The surface this nanobody covers is mostly helical, with charged side chains at several points and a stretch of leucines and valines toward the C-terminal end. It belongs to a helix-turn-helix protein, possibly one domain of a larger chain, from an unclassified Hyphomicrobiales bacterium. Nothing here is measured in a lab: every structure and every outcome comes from a prediction model.

Target sequence: MKLFQARLQQARELRAWSQAELAQRAGTHESSIAHYENGSRKPSFDAIGRLADCLEVTTDFLLGRVEHPGLLGSDPLVAELVSLTGDDRELAKDFLKLLAARRAKPE

Starting nanobody: QVQLAETGGGLVQPGGARTLSCAASESISSFNRLGWYRQAPGKPRELVAEIYSDGRTYYGDSLKGRFTISRDNAANTVNLQMNNLAPEDTALYYCNAKETLGNFIFSYWGQGTQVTVSS

A model of the two together, with the target as the first chain:
């Protein structure tokens, strides 16, 4: 999984983290990070989730399913979405889930 | 919008202890990551502690051992227990929550609560 290896390393290096620091944050051993990055070992689904969470990227980004690491709340459109409250917020969250599901089913 | 409200700040003597609490307007189980950050005047904001949805915790390099982050799902709060406080811990402490919805990562901040260790 060469794309995953590259994206994991890219995300870690953008944060100026060592492999040991990423391991500590992701709750894994430093040698596991090294093996993930050189391709000698595949992370479990749970490990991918933990890596994405601490690196602040999506699992889809790490797996090469999308090109962007994840949208952050600095975009004016995203800021509008997070400002919603009550029923509008729940509806918007449901709509976002539907959009994500549509992308998983190309044309 | 998600609202985060910090409480528990104030003036503390050196060596003292304090518990900060952060209440969320939405269920804290919705967030992948909850955390505490702090900012002293003229300094960049730094990570104090974070807790992930699976219960994993991480602490800033200089803070491990004195500070403990925990979540209280019944009270819908994330808490920071601070022990053996020193003047260098004086800062504005912020609660942060992150939520992943689809391919969007949303980040929410509280307004902060001031902790002052005797000047």
């Amino acid at each position: 999984m060469k794309l995953f290896q590259a994206r994991l390393q890219q995300a870690r290096e953008l944060r100026a983290w060592s492999q040991a620091e990423l391991a500590q944050r992701a709750g894994t051993h430093e040698s596991s990070i090294a093996h993930y990055e050189n391709g000698s070992r595949k992370p479990s689904f749970d490990a991918i989730g933990r890596l994405a969470d601490c690196l602040e990227v999506t699992t889809d980004f790490l797996l090469g399913r999308v090109e962007h690491p994840g949208l952050l709340g600095s975009d004016p459109l995203v800021a509008e979405l997070v400002s919603l409250t009550g029923d509008d917020r729940e509806l918007a969250k449901d709509f976002l889930k539907l959009l994500a599901a549509r992308r998983a089913k190309p044309e | 919008q998600v609202q985060l409200a910090e409480t528990g700040g104030g003036l503390v003597q050196p060596g003292g202890a304090r518990t900060l609490s952060c209440a969320a307007s939405e269920s804290i189980s919705s967030f992948n990551r909850l955390g505490w950050y702090r900012q002293a005047p003229g300094k960049p904001r730094e990570l104090v502690a974070e807790i992930y949805s699976d219960g994993r915790t991480y602490y800033g390099d200089s803070l491990k051992g004195r500070f403990t982050i925990s979540r209280d799902n019944a009270a819908n709060t994330v808490n920071l227990q601070m022990n053996n406080l020193a003047p260098e811990d004086t800062a504005l402490y912020y609660c942060n929550a992150k939520e992943t919805l689809g391919n969007f990562i949303f980040s929410y901040w509280g307004q902060g609560t001031q902790v002052t260790v005797s000047s």

Residues are numbered sequentially along each chain, without an antibody numbering scheme. At the start, the binder's CDR2 lies against the target near R25 and C54, while CDR3 reaches from the target's E56 across to V82 and L96. Each variant is made from the template, meaning the best design so far, and is compared with it.

## Y58S

Y58S, in CDR2, underperforms the starting design in silico. The tyrosine rests against the target's Q24 and R25, and with serine the model finds no convincing pose. A broad ring can cover those long side chains, so the likely problem is that serine is too small to reach them.

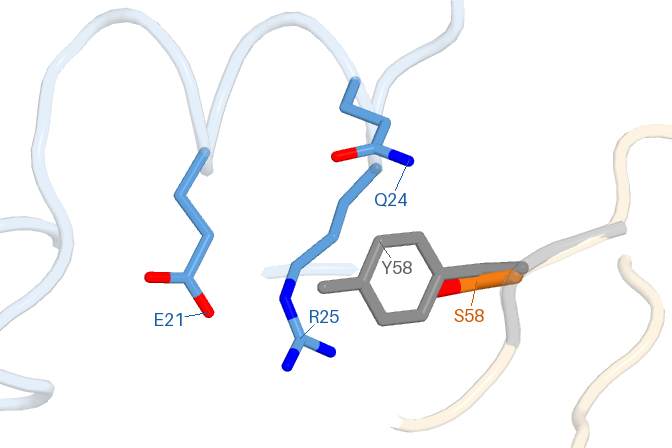
Y58S laid onto the earlier pose near the target's E21, Q24 and R25, with the old side chain gray, the new one orange and target residues blue. In every panel, a dashed line is a polar contact in that particular model; the text follows the consensus of the predictions, so the two can differ.

## D54W

D54W, also in CDR2, outperforms the template by a wide margin. The aspartate only grazes the target's R50, whereas tryptophan packs against both R50 and C54. Its large ring probably buries surface that the short acid leaves open. The binder's R56 also moves away from the like charge of the target's R50. This variant becomes the template.

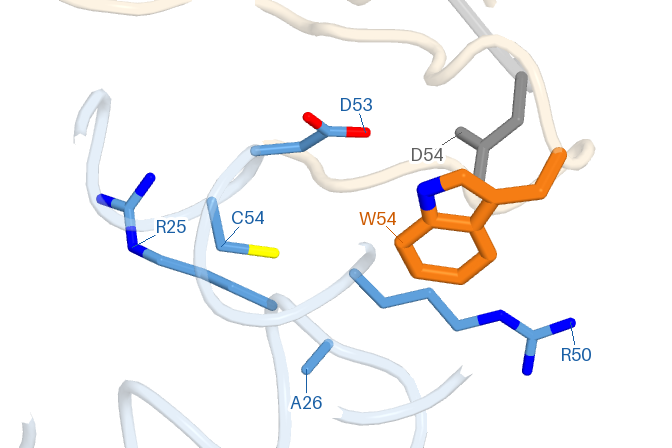
D54W beside the target's R50, D53 and C54.

## G102L and N103G

Together, the CDR3 replacements G102L and N103G underperform. Leucine reaches the target's L96 and A100, where glycine only brushed T58. However, position 103 loses its backbone hydrogen bond to the target's L71, and the binder's I105 comes off T58. Moving a glycine may reshape the loop, though the two effects cannot be separated.

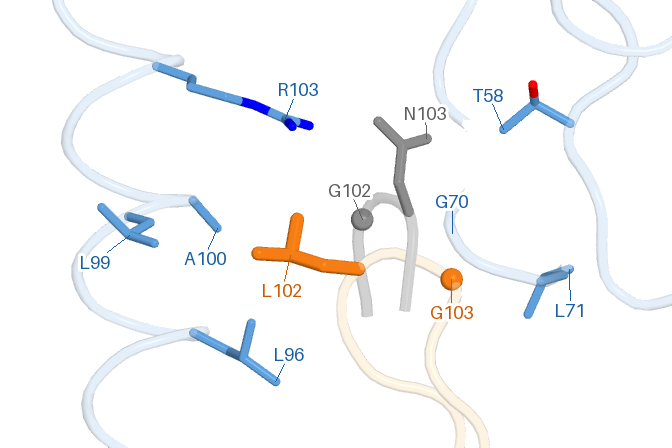
G102L and N103G with the target's T58, L71, L96 and A100.

## N32G

With N32G in CDR1, the design underperforms in silico. Asparagine sits against the target's D53, which glycine hardly reaches. A small polar side chain suits an acidic neighbor, and removing it probably costs that fit while loosening the loop.

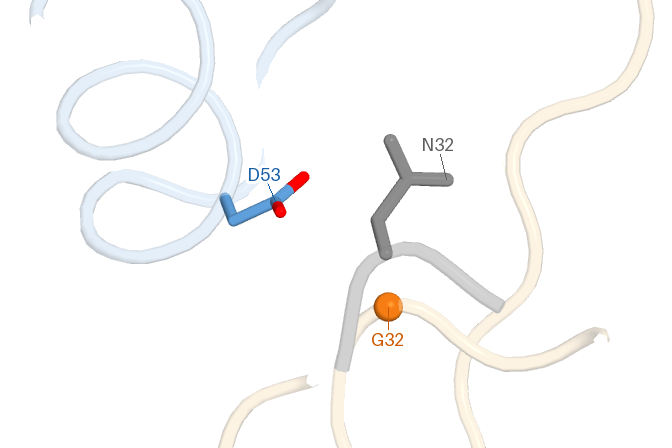
N32G next to the target's D53.

## S53N and F104Y

Pairing S53N in CDR2 with F104Y in CDR3 leaves performance about level. Binder position 53 only skims the target's D53 with either side chain. Tyrosine keeps phenylalanine's contact with the target's L71 and adds A79. Both replacements are conservative and appear tolerated, but neither is kept.

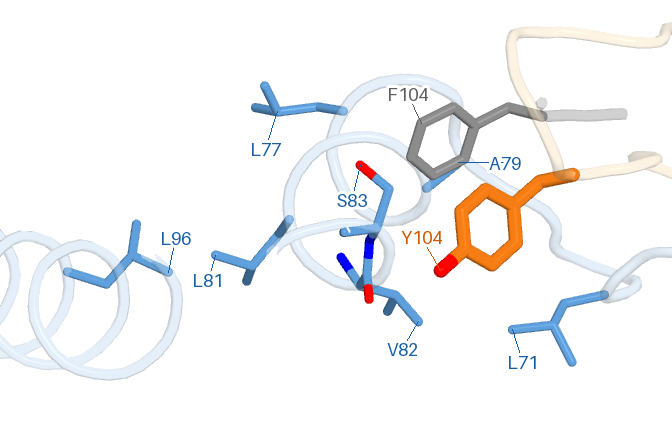
F104Y among the target's L71, A79 and neighboring residues.

## R56P and G102L

The combination of R56P in CDR2 and G102L underperforms the template. The binder's arginine hydrogen-bonds to the backbone of the target's Q24 and lies along A26 and G27. Proline touches R25 and G27 but cannot donate that bond. Leucine again finds the target's L96 and A100, while the binder's I105 loses V57 and T58. Either replacement could be responsible.

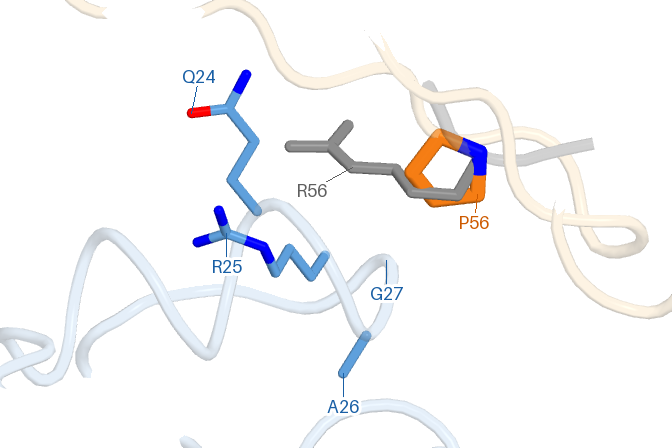
R56P against the target's Q24, R25, A26 and G27.

## W54D and Y58F

W54D with Y58F underperforms badly, and no reliable pose emerges. The template has W54 against the target's R50 and C54, and Y58 against Q24 and R25. Restoring aspartate undoes the earlier large gain, which could account for much of the drop. This pair says little about phenylalanine by itself.

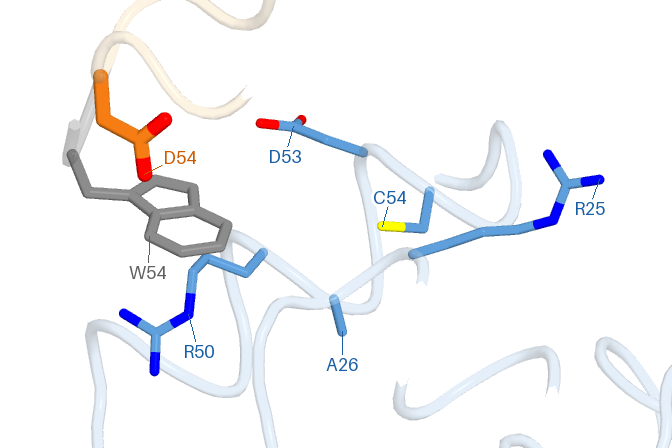
W54D near the target's R50, D53 and C54.

## I105Y

In CDR3, I105Y underperforms. Isoleucine nestles among the target's E56, V57, T58 and L72. Tyrosine keeps only E56 from that group, although it gains a backbone hydrogen bond with the target's G70. The site seems to fit a compact, branched side chain better than a long, flat ring.

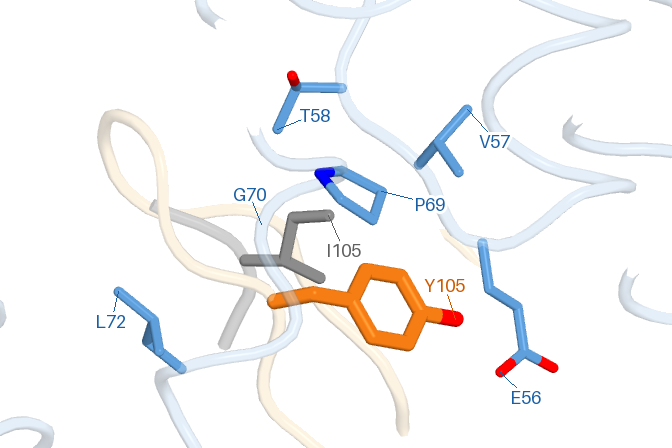
I105Y with the target's E56, V57, T58, G70 and L72.

## R56Y and Y58F

Combining R56Y and Y58F in CDR2 underperforms by a large margin. The model cannot place this variant with confidence, so its contacts are unknown. Tyrosine may be unable to reproduce the arginine's hydrogen bond to the target's Q24 backbone, but the neighboring ring changes at the same time.

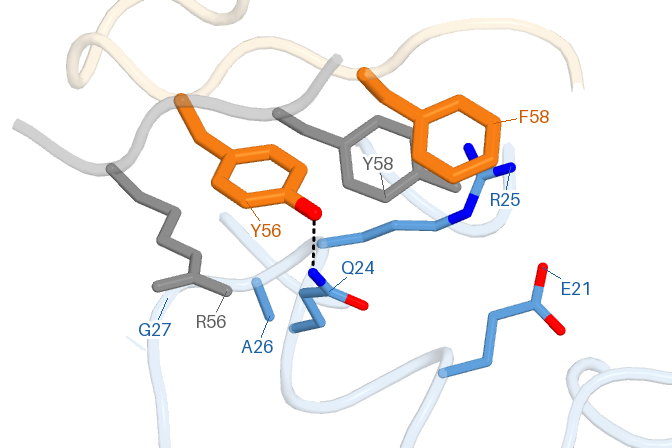
R56Y and Y58F near the target's Q24, R25, A26 and G27.

## E26Y

E26Y, in CDR1, performs about the same as the template. The glutamate forms a salt bridge with the target's R89 in the starting design, but it has no stable contact in this template, and neither does tyrosine. With little to lose or gain, the position appears indifferent here, and glutamate stays.

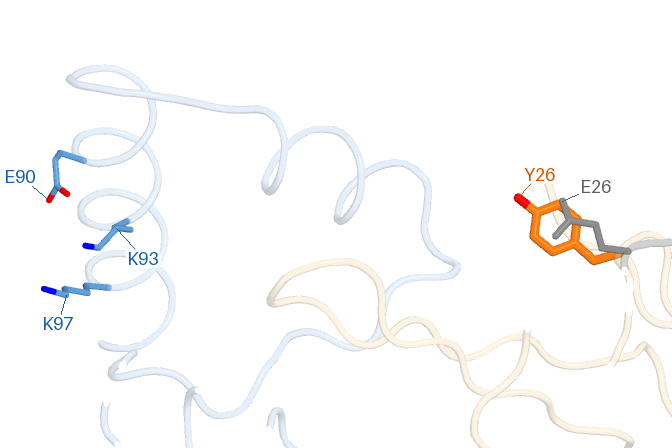
E26Y with the target's E90, K93 and K97.

## R56T and F104P

A variant carrying R56T and F104P underperforms in silico. Threonine touches the target's R25 but lacks the arginine's bond to the Q24 backbone. Proline gives up phenylalanine's contact with the target's L71 and finds no lasting substitute. The whole pose shifts, and either the shorter CDR2 side chain or a stiffened CDR3 could be the cause.

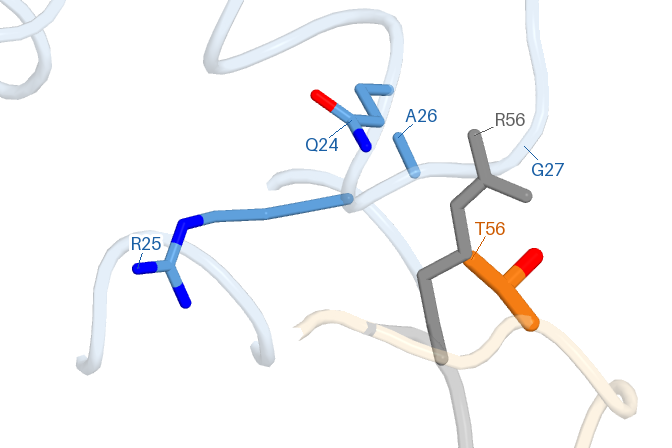
R56T beside the target's Q24, R25, A26 and G27.

## N103L

N103L underperforms heavily, leaving the model without a credible pose. In the template, this CDR3 asparagine makes a backbone hydrogen bond with the target's L71. Leucine has the same backbone groups, so that contact alone does not explain the result. The loop may prefer a polar side chain here.

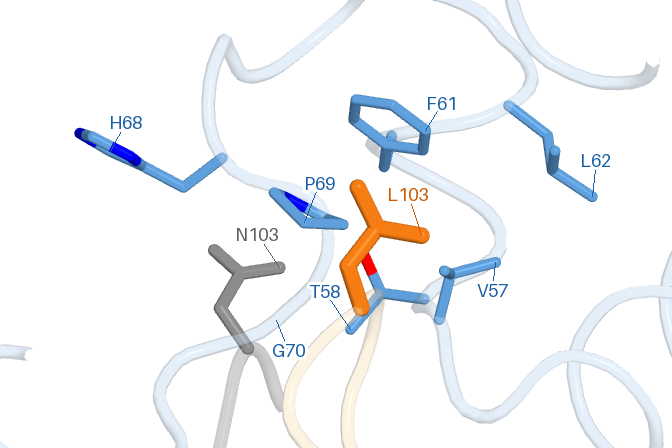
N103L laid onto the earlier pose, near the target's T58, P69 and G70.

## K98L

K98L, near the base of CDR3, outperforms the template and is carried forward. Both side chains pack against the target's E56, and the lysine's salt bridge from the starting design is already absent in the template. Leucine may supply the same packing without the cost of partly burying a charge. Elsewhere, the binder's F104 picks up the target's L72, and its R56 gains a hydrogen bond to the R25 backbone.

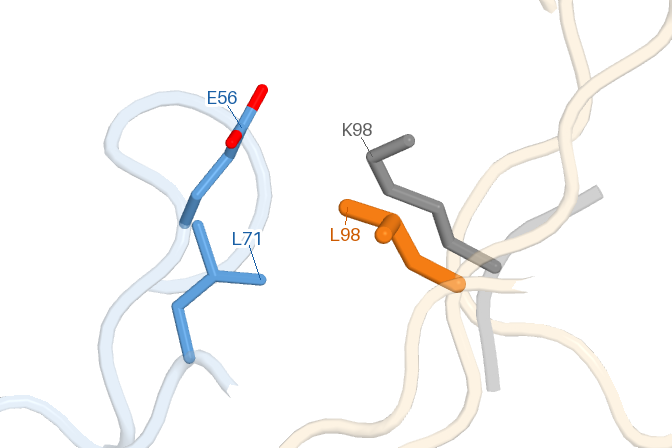
K98L with the target's E56 and L71.

## N32D and Y108K

N32D in CDR1 plus Y108K in CDR3 underperforms sharply, with no dependable pose. The binder's N32 hydrogen-bonds to the target's D53, so aspartate would set one negative charge against another. Y108 has no consistent target contact in this template, but it could support the loop. Repulsion is a plausible explanation that this pair cannot isolate.

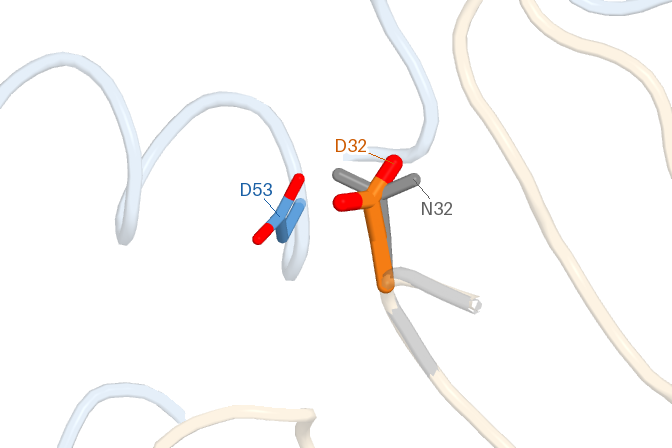
N32D laid onto the earlier pose beside the target's D53.

## N103E and F106L

Two CDR3 replacements, N103E and F106L, together outperform the template in silico. The asparagine, by now resting on the target's D60, gives way to a glutamate that lies against V66 and forms a salt bridge with the target's R103. Leucine settles onto the target's L81 and V82, where this template's phenylalanine has no stable contact. The binder's F104 also gains L77, and its E26 packs against R89.

Charge pairing and hydrophobic fit both look helpful, though neither replacement can claim the gain alone. Both enter the template.

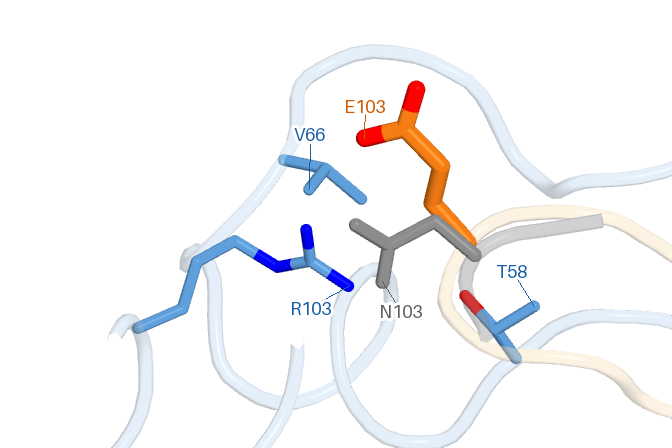
N103E near the target's T58, V66 and R103, with the old binder laid onto the new pose.

## Y58F

On its own, Y58F roughly matches the template. Phenylalanine covers the target's Q24 and R25 just as tyrosine does. Set beside the serine result, this suggests that the ring matters and the hydroxyl is dispensable. It also points toward W54D and R56Y as the trouble in the earlier pairs, although the template has since changed. Tyrosine is retained.

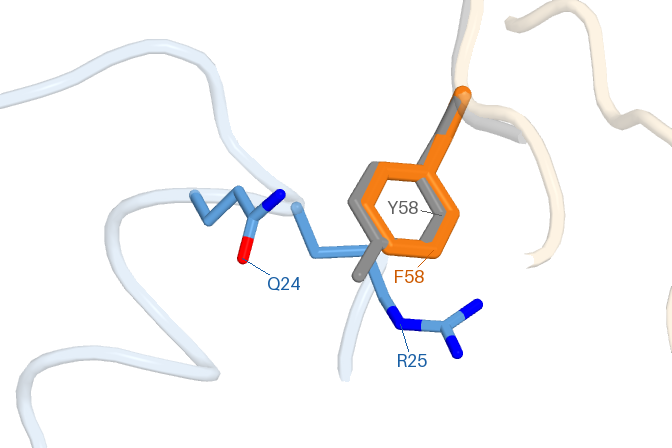
Y58F against the target's Q24 and R25.

## E26W

E26W underperforms. In the current template, the binder's glutamate forms a salt bridge with the target's R89 and a hydrogen bond to the G86 backbone, despite lying near the like charge of E90. Tryptophan holds no contact, and the binder's Q1 and V2 lose packing too. An aromatic residue was probably harmless earlier because the glutamate was not engaged then.

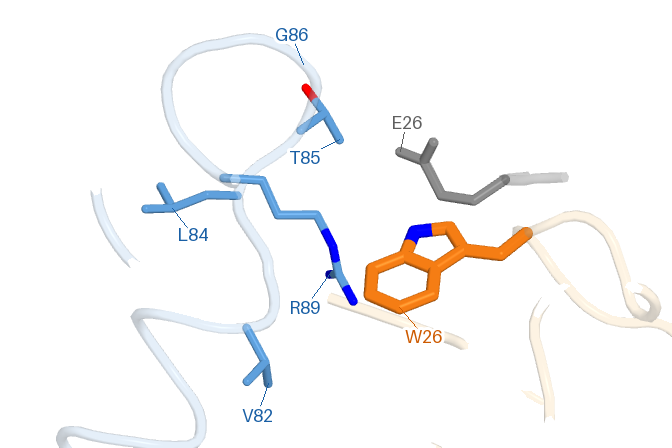
E26W near the target's T85, G86 and R89.

## T100I and L101F

T100I and L101F, adjacent in CDR3, make no clear difference in silico. Isoleucine packs against the target's E56 and T58, improving on threonine's glancing contacts. Phenylalanine keeps leucine's contacts with the target's K93 and L96 and adds K97. Meanwhile, the binder's I105 leaves E56 and T58 for L72, so the extra bulk may simply redistribute the packing. The template stays as it is.

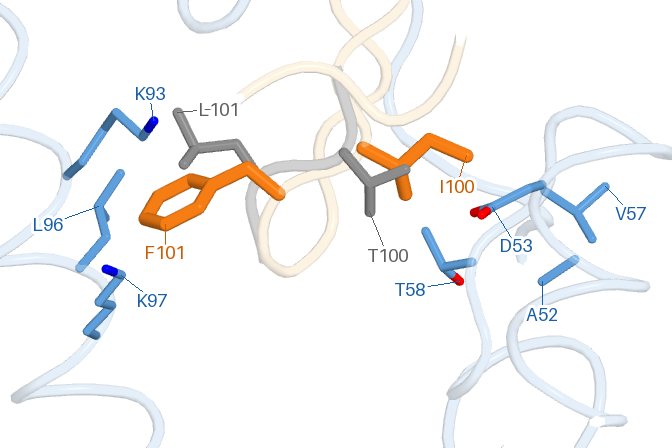
T100I and L101F with the target's T58, K93, L96 and K97.

## L106Q

With L106Q, the design underperforms by a wide margin. Leucine lies against the target's L81 and V82, while glutamine keeps only V82, and the binder's F104 loses L77. A polar amide is likely a poor partner for this greasy patch, and the disturbance seems to spread along CDR3.

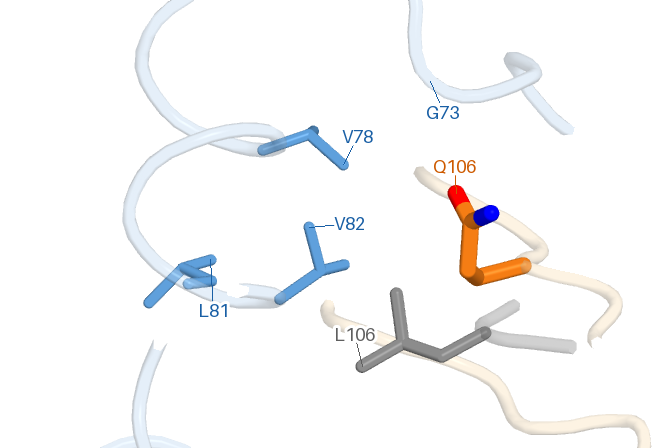
L106Q beside the target's V78, L81 and V82.

## What the target favors

The best design carries D54W, K98L, N103E and F106L. It far outperforms the starting nanobody in silico, although confidence in its predicted interface is only moderate.

Final nanobody: QVQLAETGGGLVQPGGARTLSCAASESISSFNRLGWYRQAPGKPRELVAEIYSWGRTYYGDSLKGRFTISRDNAANTVNLQMNNLAPEDTALYYCNALETLGEFILSYWGQGTQVTVSS

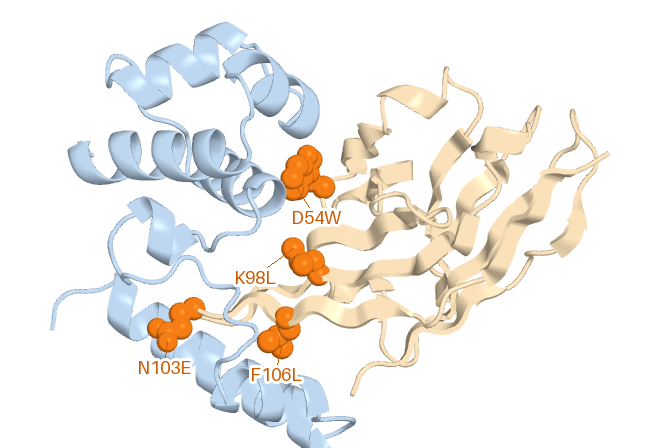
The final complex, with the target pale blue, the binder pale orange and the side chains that differ from the start as orange spheres.

In CDR2, the predictions favor broad rings: tryptophan at binder position 54 over the target's R50, D53 and C54, and tyrosine or phenylalanine at 58 over Q24 and R25. Between them, the binder's R56 hydrogen-bonds to the target's backbone. It seems worth keeping, though it is only ever replaced alongside another residue.

In CDR3, they favor compact hydrophobic side chains. These are leucine at binder position 98 against the target's E56, isoleucine at 105 along E56 to T58, and leucine at 106 on L81 and V82, with the binder's F104 covering the neighboring L77 and V78.

Polar residues complete the modelled interface. The binder's N32 hydrogen-bonds to the target's D53, and its E26 and E103 pair with the target's R89 and R103, respectively. Salt bridges from the binder's R33, E50 and E99 persist from the start but are never tested.

The predictions argue against small side chains at binder positions 32, 54 and 58, leucine at 103, tyrosine at 105, a polar amide at 106, and a bulky ring at 26 once its salt bridge is in place. An acid facing the target's D53 is also suspect. Extra hydrophobic bulk is favored only selectively, and both variants with leucine at binder position 102 underperform despite its new contacts.